Shaping a minibinder against a bacterial ferredoxin

The site on this bacterial ferredoxin poses a problem of mixed chemistry. Its largely helical surface sets methionines, an alanine and a valine among arginines, glutamates and polar side chains, so a binder has to cover nonpolar patches while accommodating the charges around them. None of these binders has been made or tested, and all structures and outcomes are computed.

Target sequence: MNHQATHTASRSLQACIQMCQDCHTTCLQTLSYCLTQGGEHTEKGHLTTLQDCADICQTSADFMLRESHLHQHTCQACAEICLHCAEHCSKMNDETMQRCADVCRQCAESCREMASMHH

Starting minibinder, 93 residues: NKKKELKKILDKKLDKSAEELKKARPGADDEYVGRVLAPFALFIFAKAAEEIFPEKEANKLIDKFEKKLSKVPEKKMTVKKIKKLIAEALGLD

Computed backbone of the complex, before any changes:
């Protein structure tokens, strides 16, 4: 673990960034997995949901890494999209899909908390 | 008193998230729920500590809680255990 001594980002912000980065990675790996499985795993709505989740997680992490004052808006979107993705993945009786759902739920809960902290 | 209030807030958030996870995944056992929620517990602990305590004290508490979490095997993590570790990190035990 190597942290820059002059960076003042809070521990909670760093934790949320890491969760978004992990969710981004998981959604892309899951998308690749779905493409190798075929059948219901390649249903268009399912694949686009995974890609949308990966995109918003990356965007949300980027906003937080820059400490953008607008990151609460991307965190709100990230929370909603990740929850939708988790529901999609949960409908499949597949261990890989369930793991993706779990990661997406963790990210959604953290982003919801981050989006509401302003007030 | 501040640490007792923090403990109460965190316990409530953990219980709410555990209920929602169990609804989404019927049949989830306590160890599954604990494993999924442990990273979230660290996040909400950090966020609340940063809101309540000065930066240096908050970081010290967060480091203590994170270290305690890392020592628990994943198969033995539960919400009950997380709550106990929160109390220990805050010196309420």
């Amino acid at each position: 673990m190597n942290h820059q001594a002059t960076h003042t980002a809070s521990r909670s912000l760093q934790a949320c960034i890491q969760m978004c980065q992990d969710c981004h990675t998981t959604c892309l790996q899951t998308l690749s997995y779905c493409l190798t499985q075929g059948g219901e795993h390649t249903e268009k709505g399912h694949l686009t949901t995974l890609q949308d989740c990966a995109d918003i997680c990356q965007t949300s992490a980027d906003f937080m890494l820059r400490e953008s004052h607008l990151h609460q808006h991307t965190c709100q979107a990230c929370a909603e999209i990740c929850l939708h993705c988790a529901e999609h993945c949960s409908k499949m009786n597949d261990e890989t899909m369930q793991r993706c759902a779990d990661v997406c739920r963790q990210c959604a809960e953290s982003c919801r908390e981050m989006a509401s902290m302003h007030h | 008193n501040k640490k007792k209030e923090l403990k109460k807030i965190l316990d409530k958030k953990l219980d709410k998230s555990a209920e929602e996870l169990k609804k989404a995944r019927p049949g989830a056992d306590d160890e599954y729920v604990g494993r999924v929620l442990a990273p979230f517990a660290l996040f909400i602990f950090a966020k609340a500590a940063e809101e309540i305590f000065p930066e240096k004290e908050a970081n010290k508490l967060i480091d203590k809680f994170e270290k305690k979490l890392s020592k628990v095997p994943e198969k033995k993590m539960t919400v009950k255990k997380i709550k106990k570790l929160i109390a220990e990190a805050l010196g309420l035990d």

Each mutant is built on the running best and compared with it, beginning with the starting design.

If p.Leu21Gln and p.Pro26Lys are introduced into the binder, binding is predicted to improve. Leu21, in helix 1, only grazes the target's Arg105, whereas glutamine lies against it and forms a hydrogen bond. Loop position 26 makes no lasting contact with either side chain, and binder Pro39 gains contact with target Met19. A polar partner for arginine is a reasonable explanation, though the changes are not separated. Both pass into the running best.

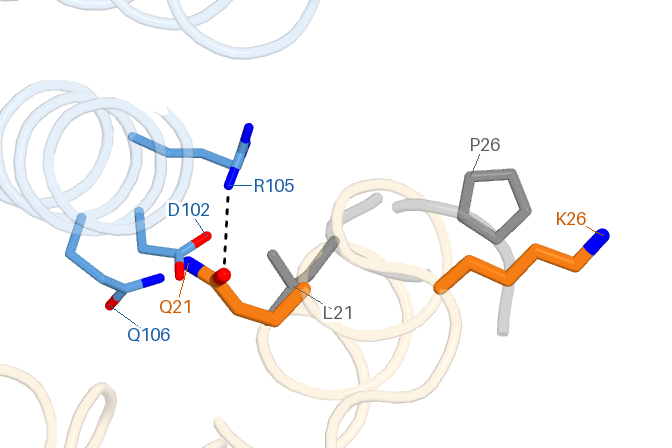
The p.Leu21Gln and p.Pro26Lys changes with target Asp102, Arg105 and Gln106, showing old side chains in gray, new ones in orange and target residues in blue. Here and below, any dashes link polar atoms that lie close in one sampled model; the text counts only contacts that most of the models share.

The modelled interface after p.Arg25Tyr and p.Phe40Thr is plausibly less stable. In the loop, tyrosine keeps Arg25's contact with target Gln98 but forfeits its salt bridges to Glu95 and Asp102. In helix 2, Phe40 covers target Gln106, Glu109 and Ser110, while the smaller threonine offers only a hydrogen bond to Gln106. Either loss could matter, and neither change is kept.

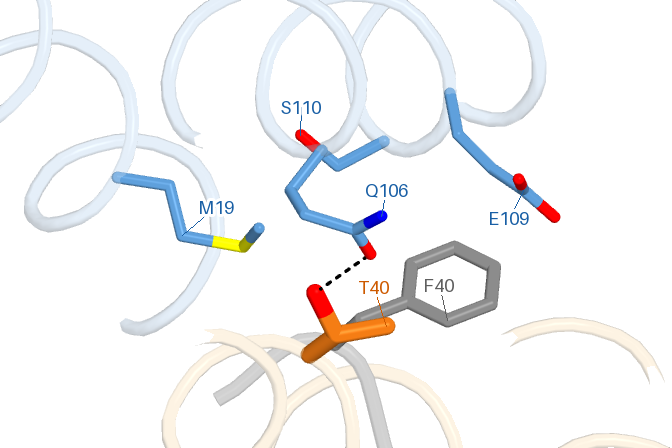
The p.Phe40Thr change with target Met19, Gln106, Glu109 and Ser110.

The binder bearing p.Arg25Leu and p.Lys47Ala is expected to stick about as well as the running best. Leu25 gives up the same salt bridges and rests on target Arg105, while Ala47 in helix 2 still touches target Met117. Binder Arg35 now pairs with target Asp102, which may compensate. Arg25 thus looks replaceable here, pointing tentatively to Phe40 as the costlier loss in the previous mutant. The running best stands.

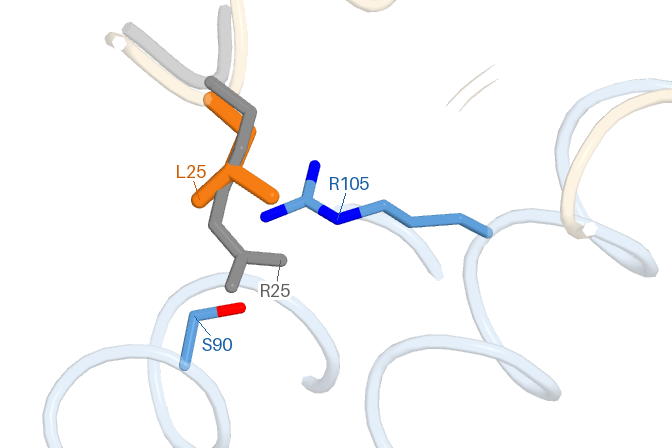
The p.Arg25Leu change with target Ser90 and Arg105, the old binder laid onto the new pose.

The p.Tyr32Glu and p.Glu50Leu substitutions sharply reduce predicted affinity. Loop residue Tyr32 hydrogen-bonds to target Asp102, and its replacement instead puts a negative charge near target Glu95. Glu50, in helix 2, hydrogen-bonds to the backbone of target Arg11 and Ser12 and to the Ser12 side chain, none of which leucine can do. Charge repulsion and lost hydrogen bonds may both contribute, and the pair is dropped.

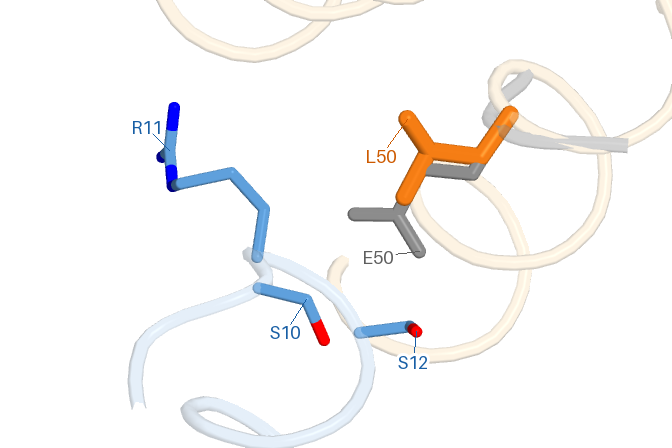
The p.Glu50Leu change with target Ser10, Arg11 and Ser12.

Computed affinity following p.Leu37Ile and p.Lys81Glu turns out higher. Loop residue Leu37 brushes target Gln106, but isoleucine makes no persistent contact, and position 81 in helix 4 makes none before or after. The contacts do not explain this gain. Both changes join the running best.

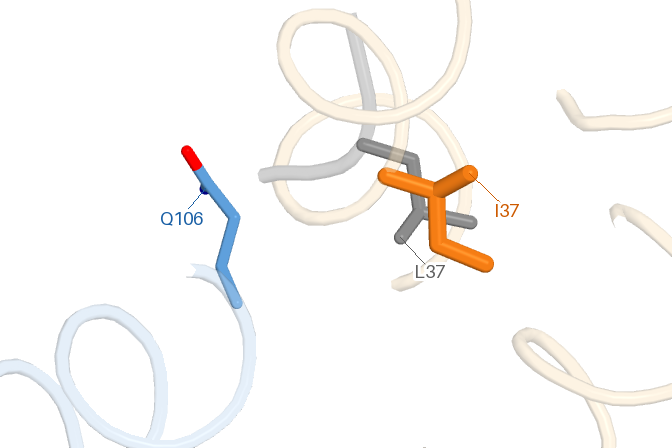
The p.Leu37Ile change with target Gln106.

Binding is modelled for p.Ala24Ser, which neither helps nor hurts appreciably. Ala24 in helix 1 already sits against target Arg105, and serine adds a hydrogen bond to it. Such a bond may do little more than replace one with water. Alanine stays.

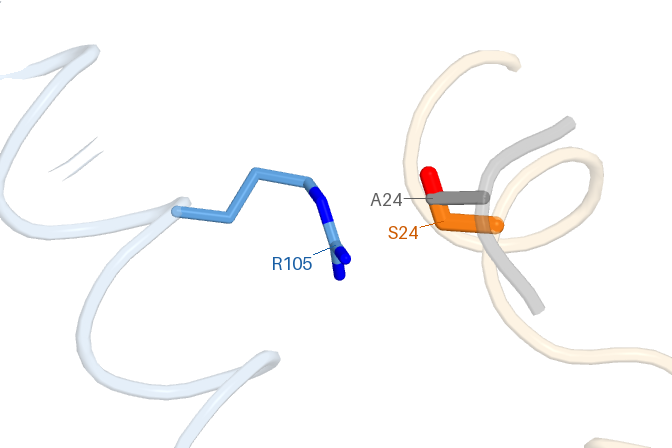
The p.Ala24Ser change with target Arg105.

If p.Pro39Ile is introduced, binding is predicted to weaken greatly. Both side chains at this helix 2 position touch target Met19, but the pose shifts. Binder Ser17 loses its hydrogen bond to target Glu109, and binder Gln21 and Ala24 lose their hold on target Arg105. Proline's compact, rigid ring may help seat the helix in a way that branched isoleucine cannot, and it is retained.

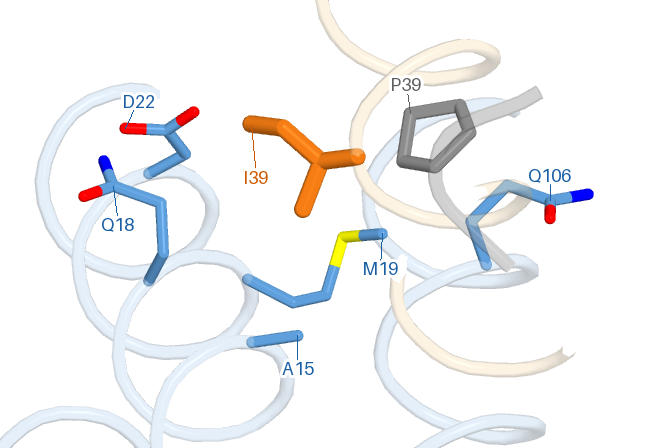
The p.Pro39Ile change with target Ala15, Gln18, Met19, Asp22 and Gln106.

The predicted interface after p.Lys47Thr and p.Asp63Tyr is plausibly less stable. Thr47 preserves the contact with target Met117, but Tyr63 in helix 3 abandons the aspartate's salt bridge to target Arg11 and finds no other partner. Binder Phe40 and Glu50 also lose some packing. Since alanine was tolerated at 47, the missing salt bridge is the likelier cause, though it is not isolated. Neither change goes forward.

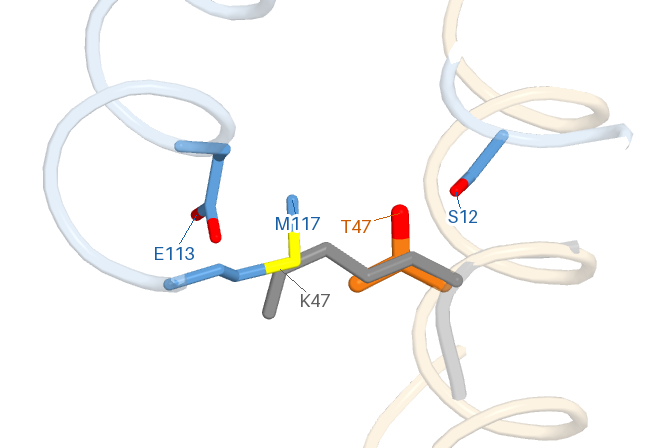
The p.Lys47Thr change with target Ser12, Glu113 and Met117.

The binder bearing p.Ala24Asp and p.Ala46Gln sticks, by prediction, about as well as the running best. Asp24 forms a salt bridge with target Arg105 and touches Ser90, while Gln46 in helix 2 lies on target Arg11 and Ser12 as alanine does. However, binder Gln21 moves its hydrogen bond from Arg105 to Gln106, and binder Pro39 leaves Met19. Gains and losses may cancel, and both alanines remain.

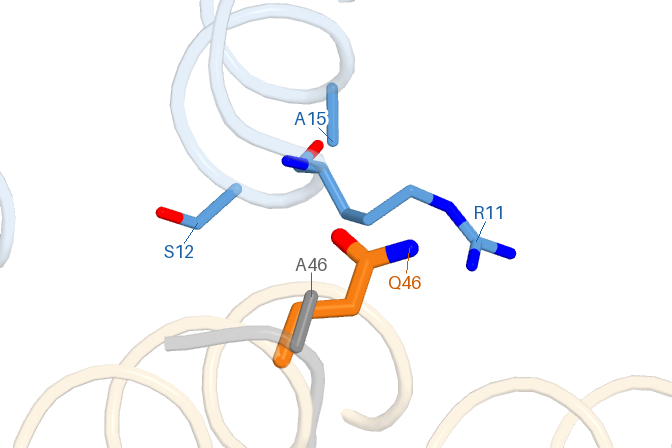
The p.Ala46Gln change with target Arg11, Ser12 and Ala15.

The p.Pro39Ala and p.Glu50Pro substitutions greatly reduce computed affinity. The mutant cannot be placed reliably on the target, so its contacts are unknown. It removes the ring that meets target Met19 and the carboxylate that holds target Arg11 and Ser12, and a proline at 50 could also distort helix 2. The pair is discarded.

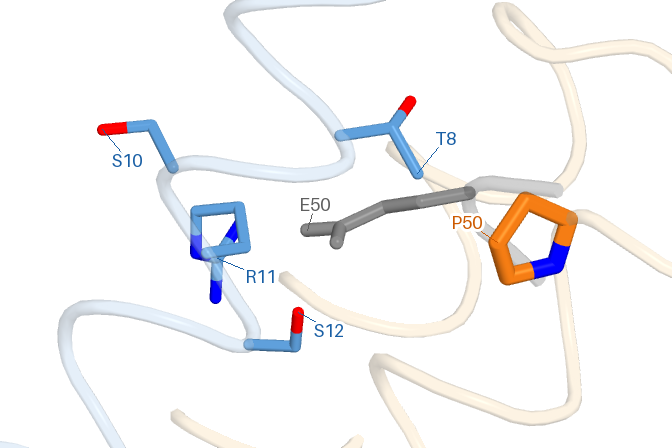
The p.Glu50Pro change with target Thr8, Ser10, Arg11 and Ser12.

Predicted affinity following p.Ile44Leu and p.Glu50Ser turns out far lower. Leu44, in helix 2, packs more fully against target Glu113 than isoleucine does, but Ser50 has no steady contact at all. Serine is probably too short to take over glutamate's hydrogen bonds. Neither change is adopted.

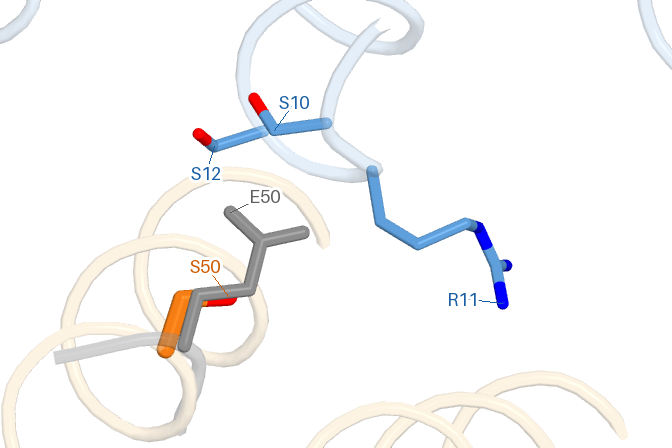
The p.Glu50Ser change with target Ser10, Arg11 and Ser12.

Binding is modelled for p.Gln21Tyr and p.Phe40Lys, which together hurt it badly. Tyr21 leaves target Arg105 for Asp102. Lys40 gains a salt bridge to target Glu109 and touches Gln106, but loses the ring's packing across Glu109, Ser110 and Glu113. The binder's Lys13 and Ser17 also lose their bonds to target Glu113 and Glu109. As with threonine, the result suggests that position 40 benefits from a broad nonpolar face, although Tyr21 may share the blame. The running best is unaltered.

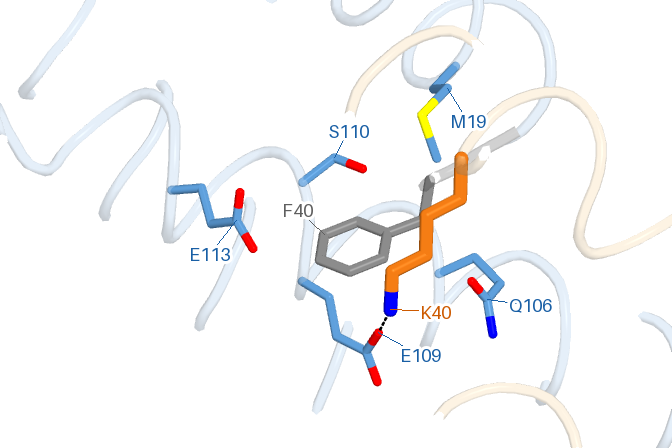
The p.Phe40Lys change with target Met19, Gln106, Glu109, Ser110 and Glu113.

If p.Phe43Leu and p.Asn59Arg are introduced, binding is expected to stay about the same. Phe43 in helix 2 nestles among target Ser12, Ala15, Cys16, Ser110, Glu113 and Met114, and leucine reaches all but Ser12. Position 59 in helix 3 merely trades a glancing contact with target Arg11 for one with His7. The patch around 43 seems to accept nonpolar bulk without requiring a ring. These changes are not carried forward.

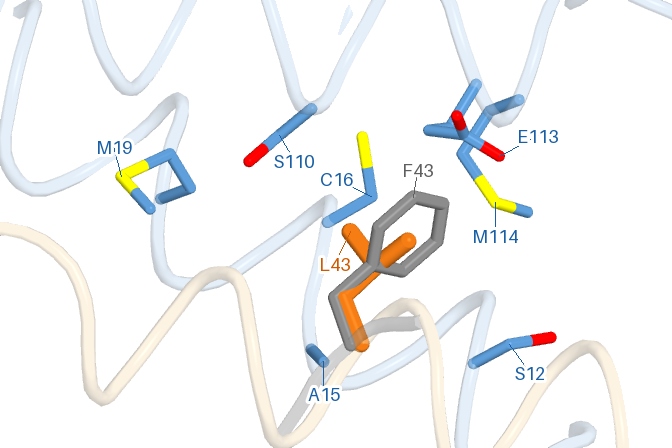
The p.Phe43Leu change with target Ser12, Ala15, Cys16, Met19, Ser110, Glu113 and Met114.

The computed interface after p.Glu50Asn is plausibly far less stable. No dependable pose emerges, and here the loss belongs to position 50 alone. Asparagine can form hydrogen bonds, but it is shorter and uncharged, so it presumably cannot reproduce glutamate's grip on target Arg11 and Ser12. Glutamate stays.

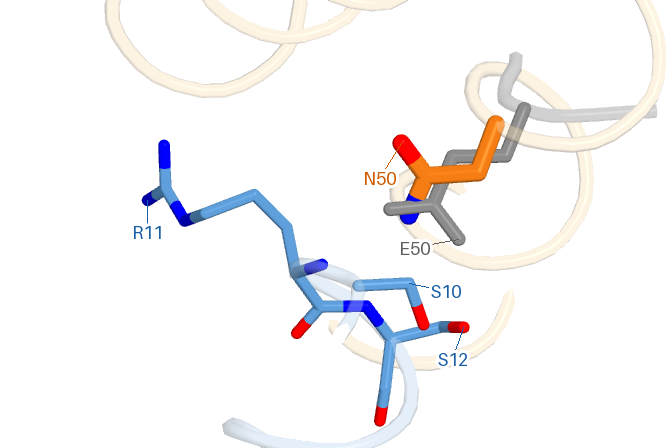
The p.Glu50Asn change with target Ser10, Arg11 and Ser12.

The binder bearing p.Glu50Asp is predicted to stick far worse than the running best. Aspartate keeps the charge, yet only skims target Ser10, Arg11 and Ser12, and the hydrogen bonds vanish. Being shorter by one methylene is apparently enough to put the carboxylate out of reach. Every replacement tried at 50 fits a need for both glutamate's length and its chemistry, and this one is also set aside.

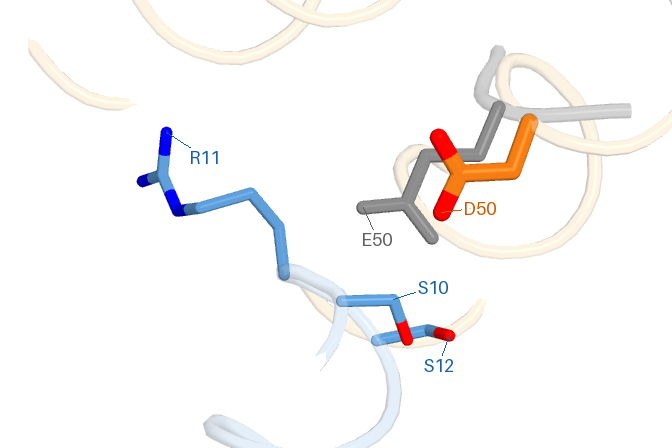
The p.Glu50Asp change with target Ser10, Arg11 and Ser12.

The p.Arg35Tyr substitution greatly enhances predicted affinity. Loop residue Arg35 has no steady contact in the running best, whereas Tyr35 makes a backbone hydrogen bond with target Gln106. Binder Ile37 now settles on target Met19 and Val103, and Gln21 moves to target Asp102. Binder Ser17 releases target Glu109, and Gln21 and Ala24 release Arg105. The benefit may come from reseating the loop more than from any direct contact of the ring. The change is kept.

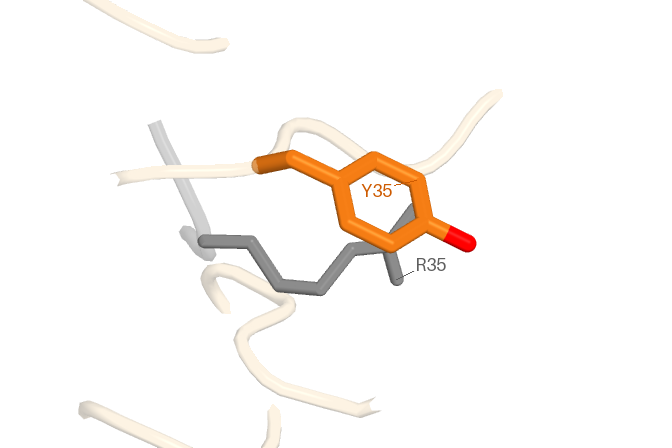
The p.Arg35Tyr change, with no target residue close enough to be drawn.

This mutant is the best overall, with predicted binding far better than the start and a confidently modelled interface. It carries p.Leu21Gln, p.Pro26Lys, p.Arg35Tyr, p.Leu37Ile and p.Lys81Glu.

Final sequence: NKKKELKKILDKKLDKSAEEQKKARKGADDEYVGYVIAPFALFIFAKAAEEIFPEKEANKLIDKFEKKLSKVPEKKMTVKEIKKLIAEALGLD

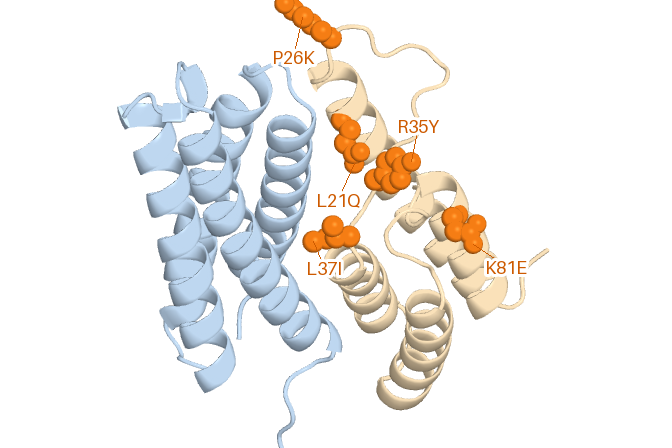
The whole final complex, with the target in pale blue, the binder in pale orange and side chains that differ from the start as orange spheres.

The predictions favor, most clearly, a glutamate at binder position 50 that reaches the backbone of target Arg11 and Ser12. They also favor proline at 39 against target Met19, and tyrosine at 35 in a loop that meets target Gln106 and lays Ile37 on Met19 and Val103. Evidence from paired changes supports phenylalanine at 40 over target Gln106 and Glu109, a large nonpolar residue at 43 against Ala15 and Cys16, and aspartate at 63, which joins Glu66 in pairing with target Arg11.

Binder positions 24, 25, 46 and 47 appear more forgiving, and extra polar bonds from 24 to target Arg105 bring no clear predicted gain. The models argue against shortening or neutralizing Glu50 and against isoleucine at 39. Less certainly, they disfavor a small polar or charged side chain at 40 and an acid at 32 near target Glu95.